Researcher: The target is an Hpt domain protein from Rhodobacterales: MIDWDRVQELRDEIGVEDFDEVVELFLDEVEEAIARLRAAPELSTLEADLHFLKGSALNLGFETFSQLCQAGEAASAAGKAATVDLSAILNAFADSKVAFEQKLAAA

The starting nanobody is: QVQLQESGGGLVQAGGSLRLSCAKSGRPYRLLIYGWFRQAPGKEREFVAAINWLSGKTNYADSVKGRFTILRDKGMNTAYLQMNSLEPEDTAVYYCAADADIYVSEDEFYFWGQGTQVTVSS

In silico complex, binder last:
Amino acid sequence: MIDWDRVQELRDEIGVEDFDEVVELFLDEVEEAIARLRAAPELSTLEADLHFLKGSALNLGFETFSQLCQAGEAASAAGKAATVDLSAILNAFADSKVAFEQKLAAA
Amino acid sequence: QVQLQESGGGLVQAGGSLRLSCAKSGRPYRLLIYGWFRQAPGKEREFVAAINWLSGKTNYADSVKGRFTILRDKGMNTAYLQMNSLEPEDTAVYYCAADADIYVSEDEFYFWGQGTQVTVSS
């Protein structure tokens, strides 16, 4: 679900003292994008929205969520945005966030 | 939509300098890596430079090391490419590109500008 080696790479890239703040900024931004998609999905921009979510979540090691975003991005690029199961993608984020926060609290 | 807009291109004599700008607008997606690419007539687009928006770390193509500097201005939401000691071989259309994944491969950038022409005369 979470690629913890990727999480460590992010920590090394931005520095120990900045890591928690940057993680909080990432989570807040992803959650804001998710809330917008949940409330008012727009098929014409779905490819770009899912690409953003994929890339942002990969920085946090959200492997499962990012794979679902990738599938939705590919479907949208092929003209099949209406087939994307947004509820499944957005629910996968919630599961990943719980797992991510649990391990960070244990650290 | 996220929009990237390049500016600052033009005609300059060999040995001269130019500074390109890339401004982001549109959707407020936080993009974390910015790159410059260029494409000369009849050639494939090639990597020039990239900057990590968070750390400020930079990468350069060997052909431009020591002559080009990529810079960022977080307040202006703008990336720059300072080009010094320009040579006729630097003549190309220069493109700004960006992505949210800070580990994006050079050939996988998703967001692109329209390009700006740089012409270096001998």

How does it sit?

Modeller: The structures are predicted, and every effect described is computed rather than measured. Numbering is sequential along each chain, with no antibody scheme.

The nanobody lies across a mostly helical, acidic surface. In CDR1, R27 and R30 pair with target carboxylates. CDR2 gathers around target E13, while CDR3 reaches target R6, H51, F52, G55 and N59. This design is our reference until a variant improves on it.

Researcher: Binder D101 pairs with target R6 and touches G55; binder I102 contacts target N59. Should I worry about D101L with I102L?

Modeller: Yes, binding is predicted to worsen. L102 keeps the N59 contacts, while L101 lies against target G55 and L58. Losing the salt bridge may be the cost, though neither substitution is isolated.

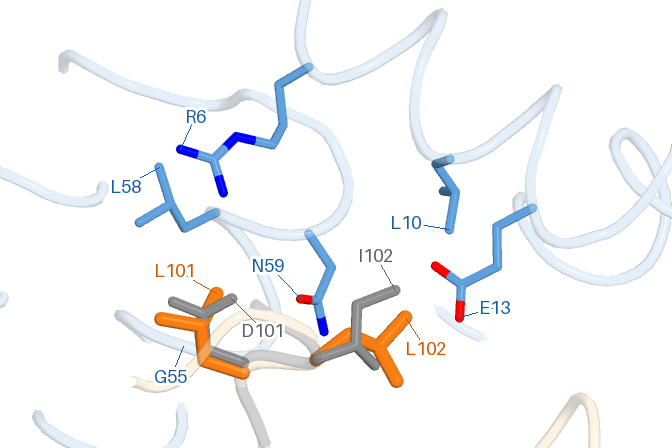
D101L and I102L near target R6, G55 and N59, with old side chains gray, new ones orange and target residues blue. Each close-up shows one of several predicted models, with close polar atoms joined by dashes; only those that persist from model to model count as bonds in the text.

Researcher: Binder D99 touches and hydrogen-bonds to target H51. What's the verdict on D99Q?

Modeller: Strongly unfavourable, with much weaker predicted binding. No reliable pose emerges, so I can only infer that a short carboxylate suits this spot better than a longer amide.

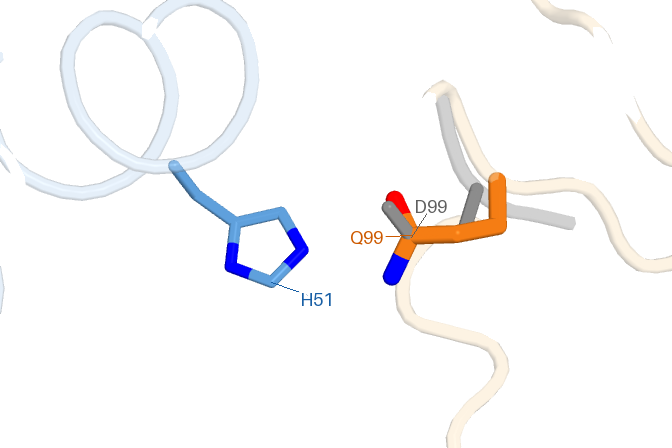
D99Q beside target H51.

Researcher: Binder R27 bonds to target E42, D49 and T45, L54 touches I14 and F26, and D101 pairs with R6. Would R27Y, L54F and D101S together change binding?

Modeller: They are predicted to change it greatly, for the worse. The complex cannot be placed with confidence. Removing charged partners may matter, but the blame cannot be divided.

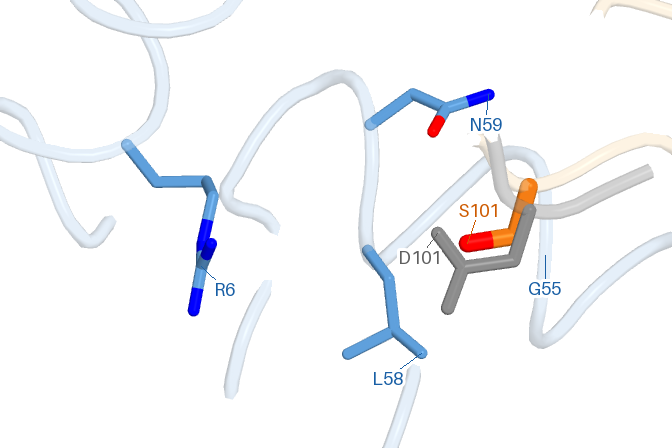
D101S near target R6, G55 and L58.

Researcher: Binder R30 pairs with target E29; Y110 hydrogen-bonds to target E47 and touches A48 and H51. Are R30P and Y110F likely to reinforce the interaction?

Modeller: No, they are expected to undermine it. P30 touches target L25, E29 and F52, and F110 keeps the ring contacts without the hydrogen bond. Proline loses both the salt bridge and the backbone hydrogen bond to E29, a plausible cost.

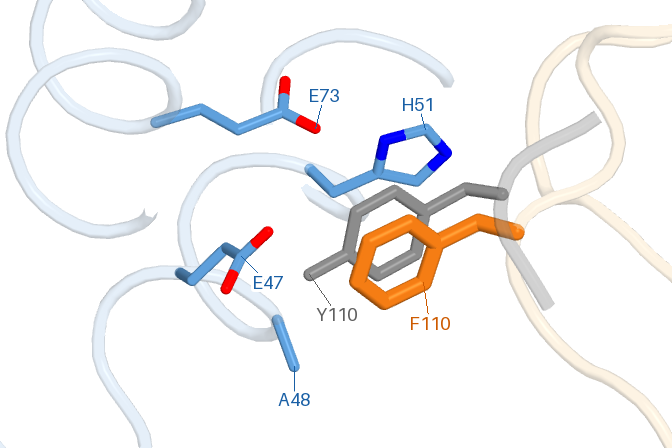
Y110F near target E47, A48 and H51.

Researcher: Binder L32 touches target F26; Y103 rests on target R6 and E9 and hydrogen-bonds to the E9 and L10 backbone. Do L32Q and Y103F make a better or worse binder?

Modeller: A better one, by prediction, and this becomes the reference. Q32 still touches F26, while F103 spreads across R6, E9, L10 and E13. Dropping the hydroxyl may let the ring settle against the helix, although either substitution could be responsible.

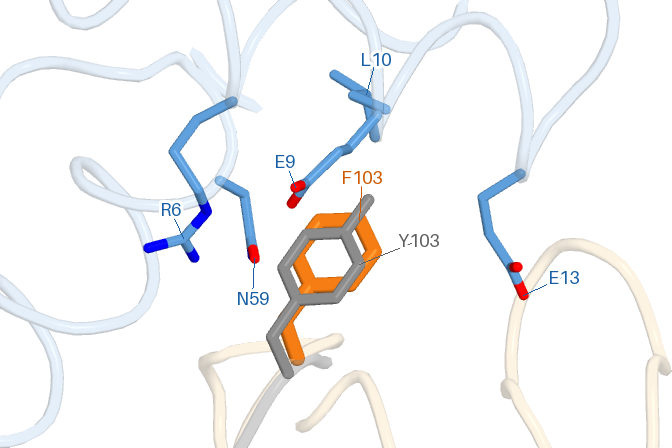
Y103F among target R6, E9, L10 and E13.

Researcher: Binder Y29 hydrogen-bonds to target D49 and touches F52, and R30 pairs with target E29. Is Y29W with R30Y cause for concern?

Modeller: Yes, predicted binding falls sharply. W29 touches target A48, D49 and F52, and Y30 touches F26 and E29, but their polar bonds are gone. The bulky rings may also shift the binder, since its F103 loses target L10 and E13.

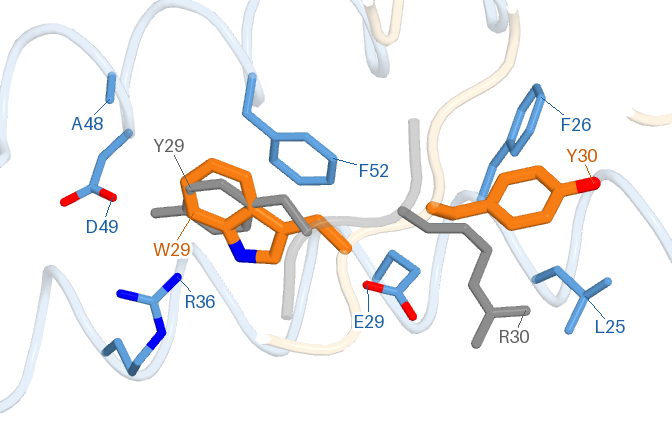
Y29W and R30Y near target F26, E29, D49 and F52.

Researcher: Binder A100 sits on target F52 and G55, its backbone bonded to N59. How does A100P fare?

Modeller: Neutral: predicted binding is about the same, and the reference stays. P100 keeps those contacts and adds target H51. The loop apparently accommodates proline's constrained backbone.

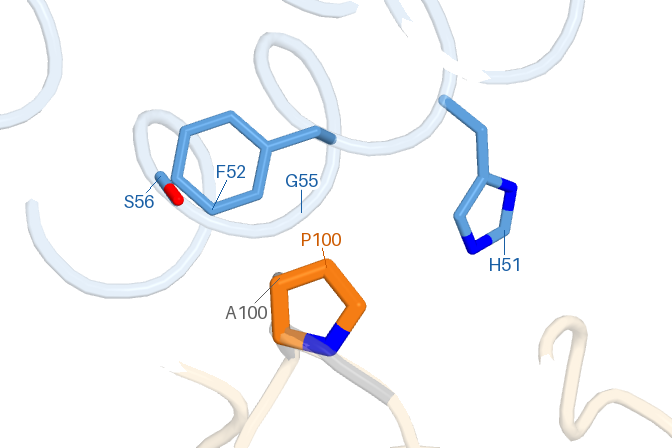
A100P beside target H51, F52 and G55.

Researcher: Binder I102 now touches target E13, F26 and N59. Should I expect I102M to leave binding intact or change it?

Modeller: Expect a change for the better, and this variant becomes the reference. M102 touches target L10, F26 and N59, keeping the backbone hydrogen bond to N59. Its flexible, unbranched chain probably reaches the hydrophobic L10 and F26 patch more easily.

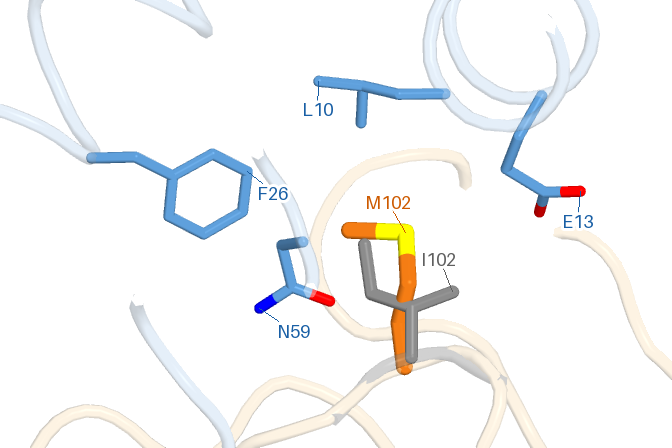
I102M among target L10, E13, F26 and N59.

Researcher: Binder Y110 still hydrogen-bonds to target E47. Would Y110F alone reinforce the interaction?

Modeller: No, it is predicted to stay much as it is, so tyrosine remains. F110 keeps touching target E47, A48 and H51, suggesting the hydroxyl is dispensable. That points to R30P as the likelier problem in the earlier pair.

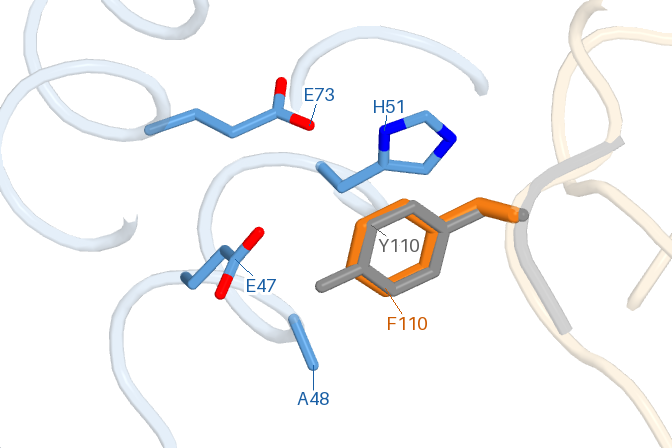
Y110F beside target E47, A48 and H51.

Researcher: Binder Y29 and Y110 hydrogen-bond to target D49 and E47, respectively. Is the binder better or worse with Y29F and Y110S?

Modeller: Far worse, as modelled. F29 retains only target F52, and S110 only H51, to which it hydrogen-bonds. Binder D99 loses its own bond to H51. Removing the ring at 110 may be costly, but its effect is not isolated.

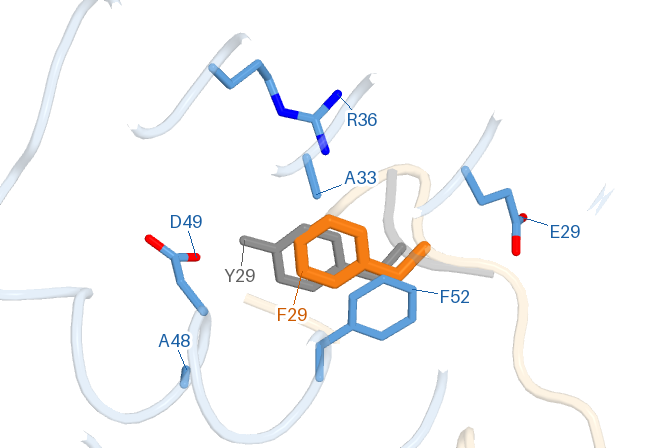
Y29F near target D49 and F52.

Researcher: Binder D99, D101 and Y110 bond to target H51, R6 and E47, respectively. Should D99S, D101T and Y110R together worry me?

Modeller: Yes, binding is predicted to worsen greatly, with no trustworthy pose to inspect. That fits the earlier losses when either aspartate is replaced, though arginine could contribute too.

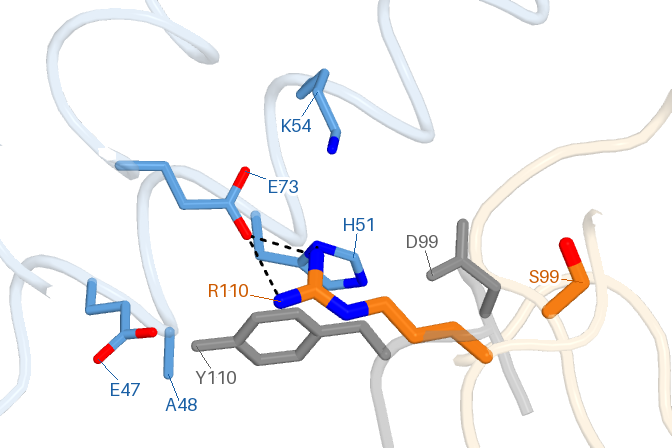
Y110R and D99S near target E47, A48 and H51.

Researcher: Binder F103 covers target R6, E9, L10 and E13. What's the verdict on F103I?

Modeller: Very unfavourable, with far weaker computed binding. I103 reaches only R6. Hydrophobicity alone seems insufficient here, as this stretch of helix probably needs a broad, flat ring.

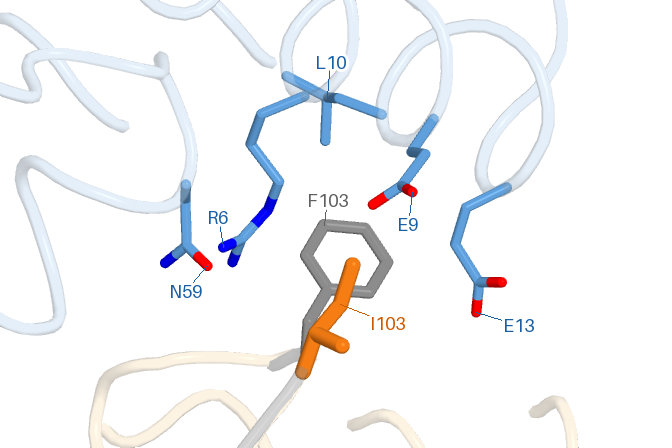
F103I among target R6, E9, L10 and E13.

Researcher: Binder Y29 contacts target D49 and F52, and R30 pairs with target E29. Do Y29D and R30N leave binding intact or change it?

Modeller: They leave predicted binding about intact, and the reference stands. D29 forms a salt bridge with target R36, N30 hydrogen-bonds to E29, and binder L31 picks up F52. These may offset the losses, which include binder R27's salt bridges. Neither original residue appears indispensable.

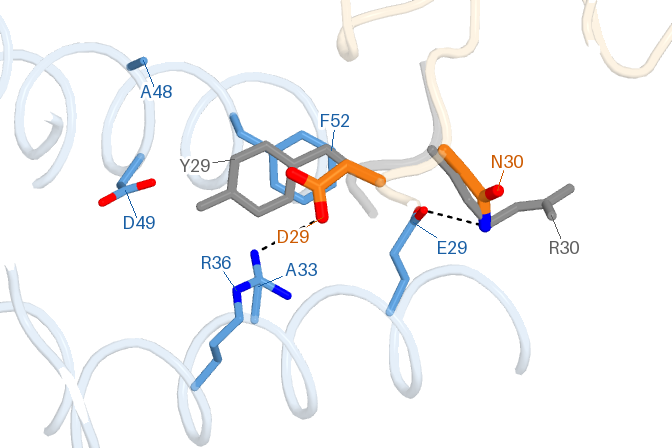
Y29D and R30N near target E29, R36, D49 and F52.

Researcher: Binder R30, D99 and D101 engage target E29, H51 and R6, respectively. Are R30Q, D99S and D101G likely to strengthen the interaction?

Modeller: No, they are predicted to undermine it severely. The pose is too uncertain to give contacts, but losing both aspartates is again a plausible cause.

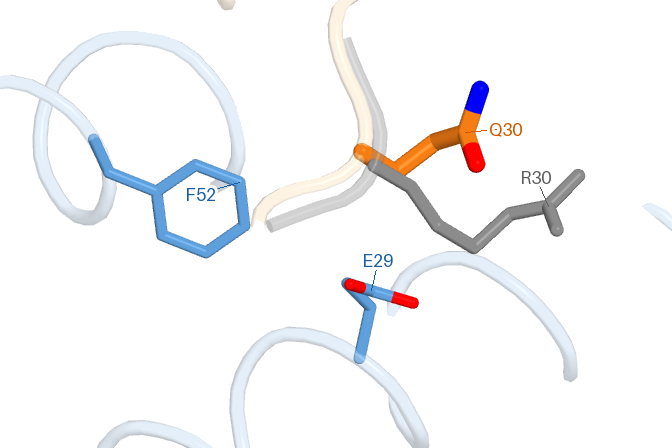
R30Q near target E29 and F52.

Researcher: Binder K57 hydrogen-bonds to the target backbone at D12 and E13. A100 sits on target F52, G55 and S56, and Y110 on E47, A48 and H51. Do K57R, A100P and Y110F make a better or worse binder?

Modeller: A better one in the prediction, and all three enter the reference. R57 forms a salt bridge with E13, P100 trades S56 for H51, and F110 keeps the ring contacts. The latter two are each neutral alone, which suggests arginine helps, but a combined effect remains possible.

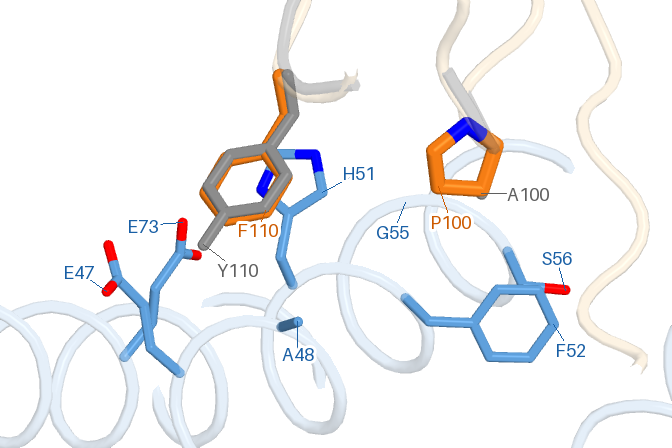
A100P and Y110F near target E47, H51, F52 and G55.

Researcher: Binder F110 rests on target E47, A48 and H51. Should I be concerned about F110W?

Modeller: Yes, modelled binding weakens. W110 gains target E73 but loses A48, and binder R27 loses its hydrogen bond to target T45. The larger ring probably fits less well.

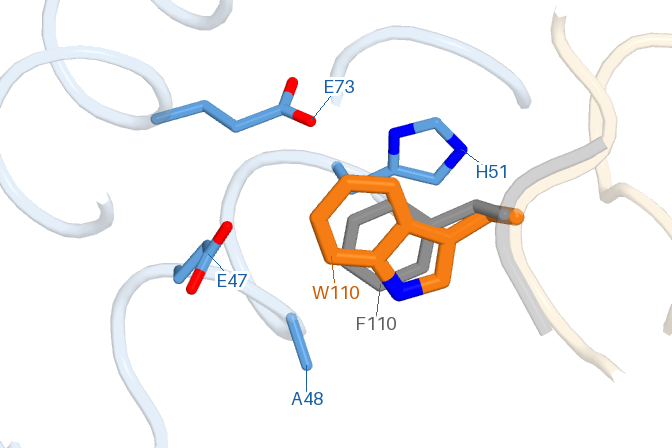
F110W among target E47, A48, H51 and E73.

Researcher: Binder P100 lies against target H51, F52 and G55. How do you judge P100V?

Modeller: Unfavourable, with a large predicted loss. V100 swaps H51 for target S56 and keeps the backbone bond to N59. Alanine makes those same contacts, so they do not explain the drop. Valine's branching may strain the loop.

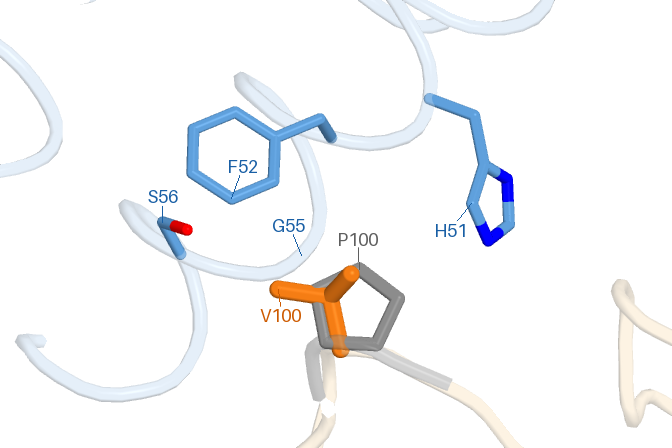
P100V beside target H51, F52, G55 and S56.

Researcher: Binder Y29 contacts target D49 and F52, L54 touches V22 and F26, and F111 touches A48. Would Y29S, L54V and F111M preserve binding or change it?

Modeller: The prediction is a change much for the worse. S29 keeps only F52, V54 moves to target I14, and M111 to F52. Lost packing and an uncompensated loss of the D49 bond may both contribute.

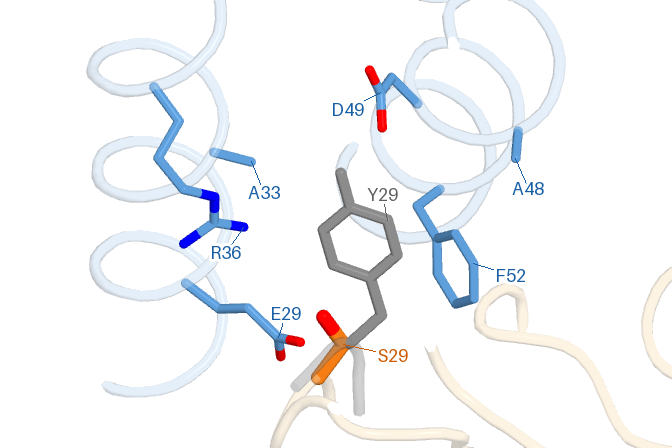
Y29S near target R36, D49 and F52.

Researcher: Which design comes out best overall?

Modeller: The one carrying L32Q, K57R, A100P, I102M, Y103F and Y110F. It is predicted to bind far better than the start, with a confidently modelled interface.

Its sequence is: QVQLQESGGGLVQAGGSLRLSCAKSGRPYRLQIYGWFRQAPGKEREFVAAINWLSGRTNYADSVKGRFTILRDKGMNTAYLQMNSLEPEDTAVYYCAADPDMFVSEDEFFFWGQGTQVTVSS

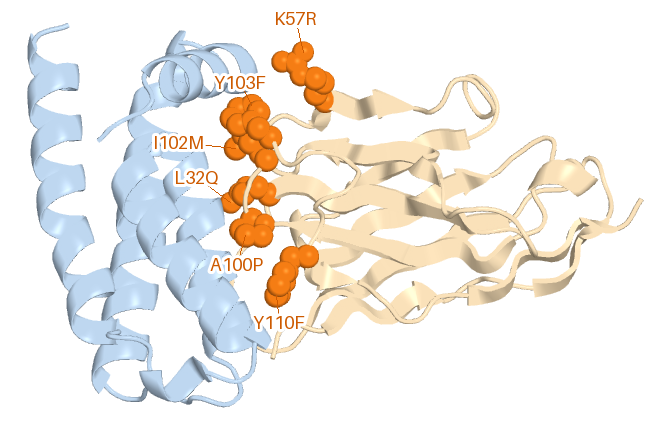
The whole final complex, with the target pale blue, the binder pale orange and side chains that differ from the start as orange spheres.

Researcher: What does this target want from a binder?

Modeller: The predictions favor a CDR3 that combines short acidic side chains with well-fitted hydrophobic ones. They favor keeping D99 for target H51 and D101 for target R6, though only D99 is tested alone. Position 100 suits proline or alanine over target F52 and G55, and 102 suits methionine reaching target L10 and F26. Position 103 suits an aromatic ring, and 110 takes phenylalanine or tyrosine against target E47, A48 and H51.

Around that core, they favor polar partners for the target's acids: binder R57 for E13, R27 for E42 and D49, and R30 for E29. CDR1 can change where new polar bonds replace the old. They argue against removing those bonds without replacement, giving up D99 or D101, placing valine at 100 or isoleucine at 103, and enlarging 110 to tryptophan.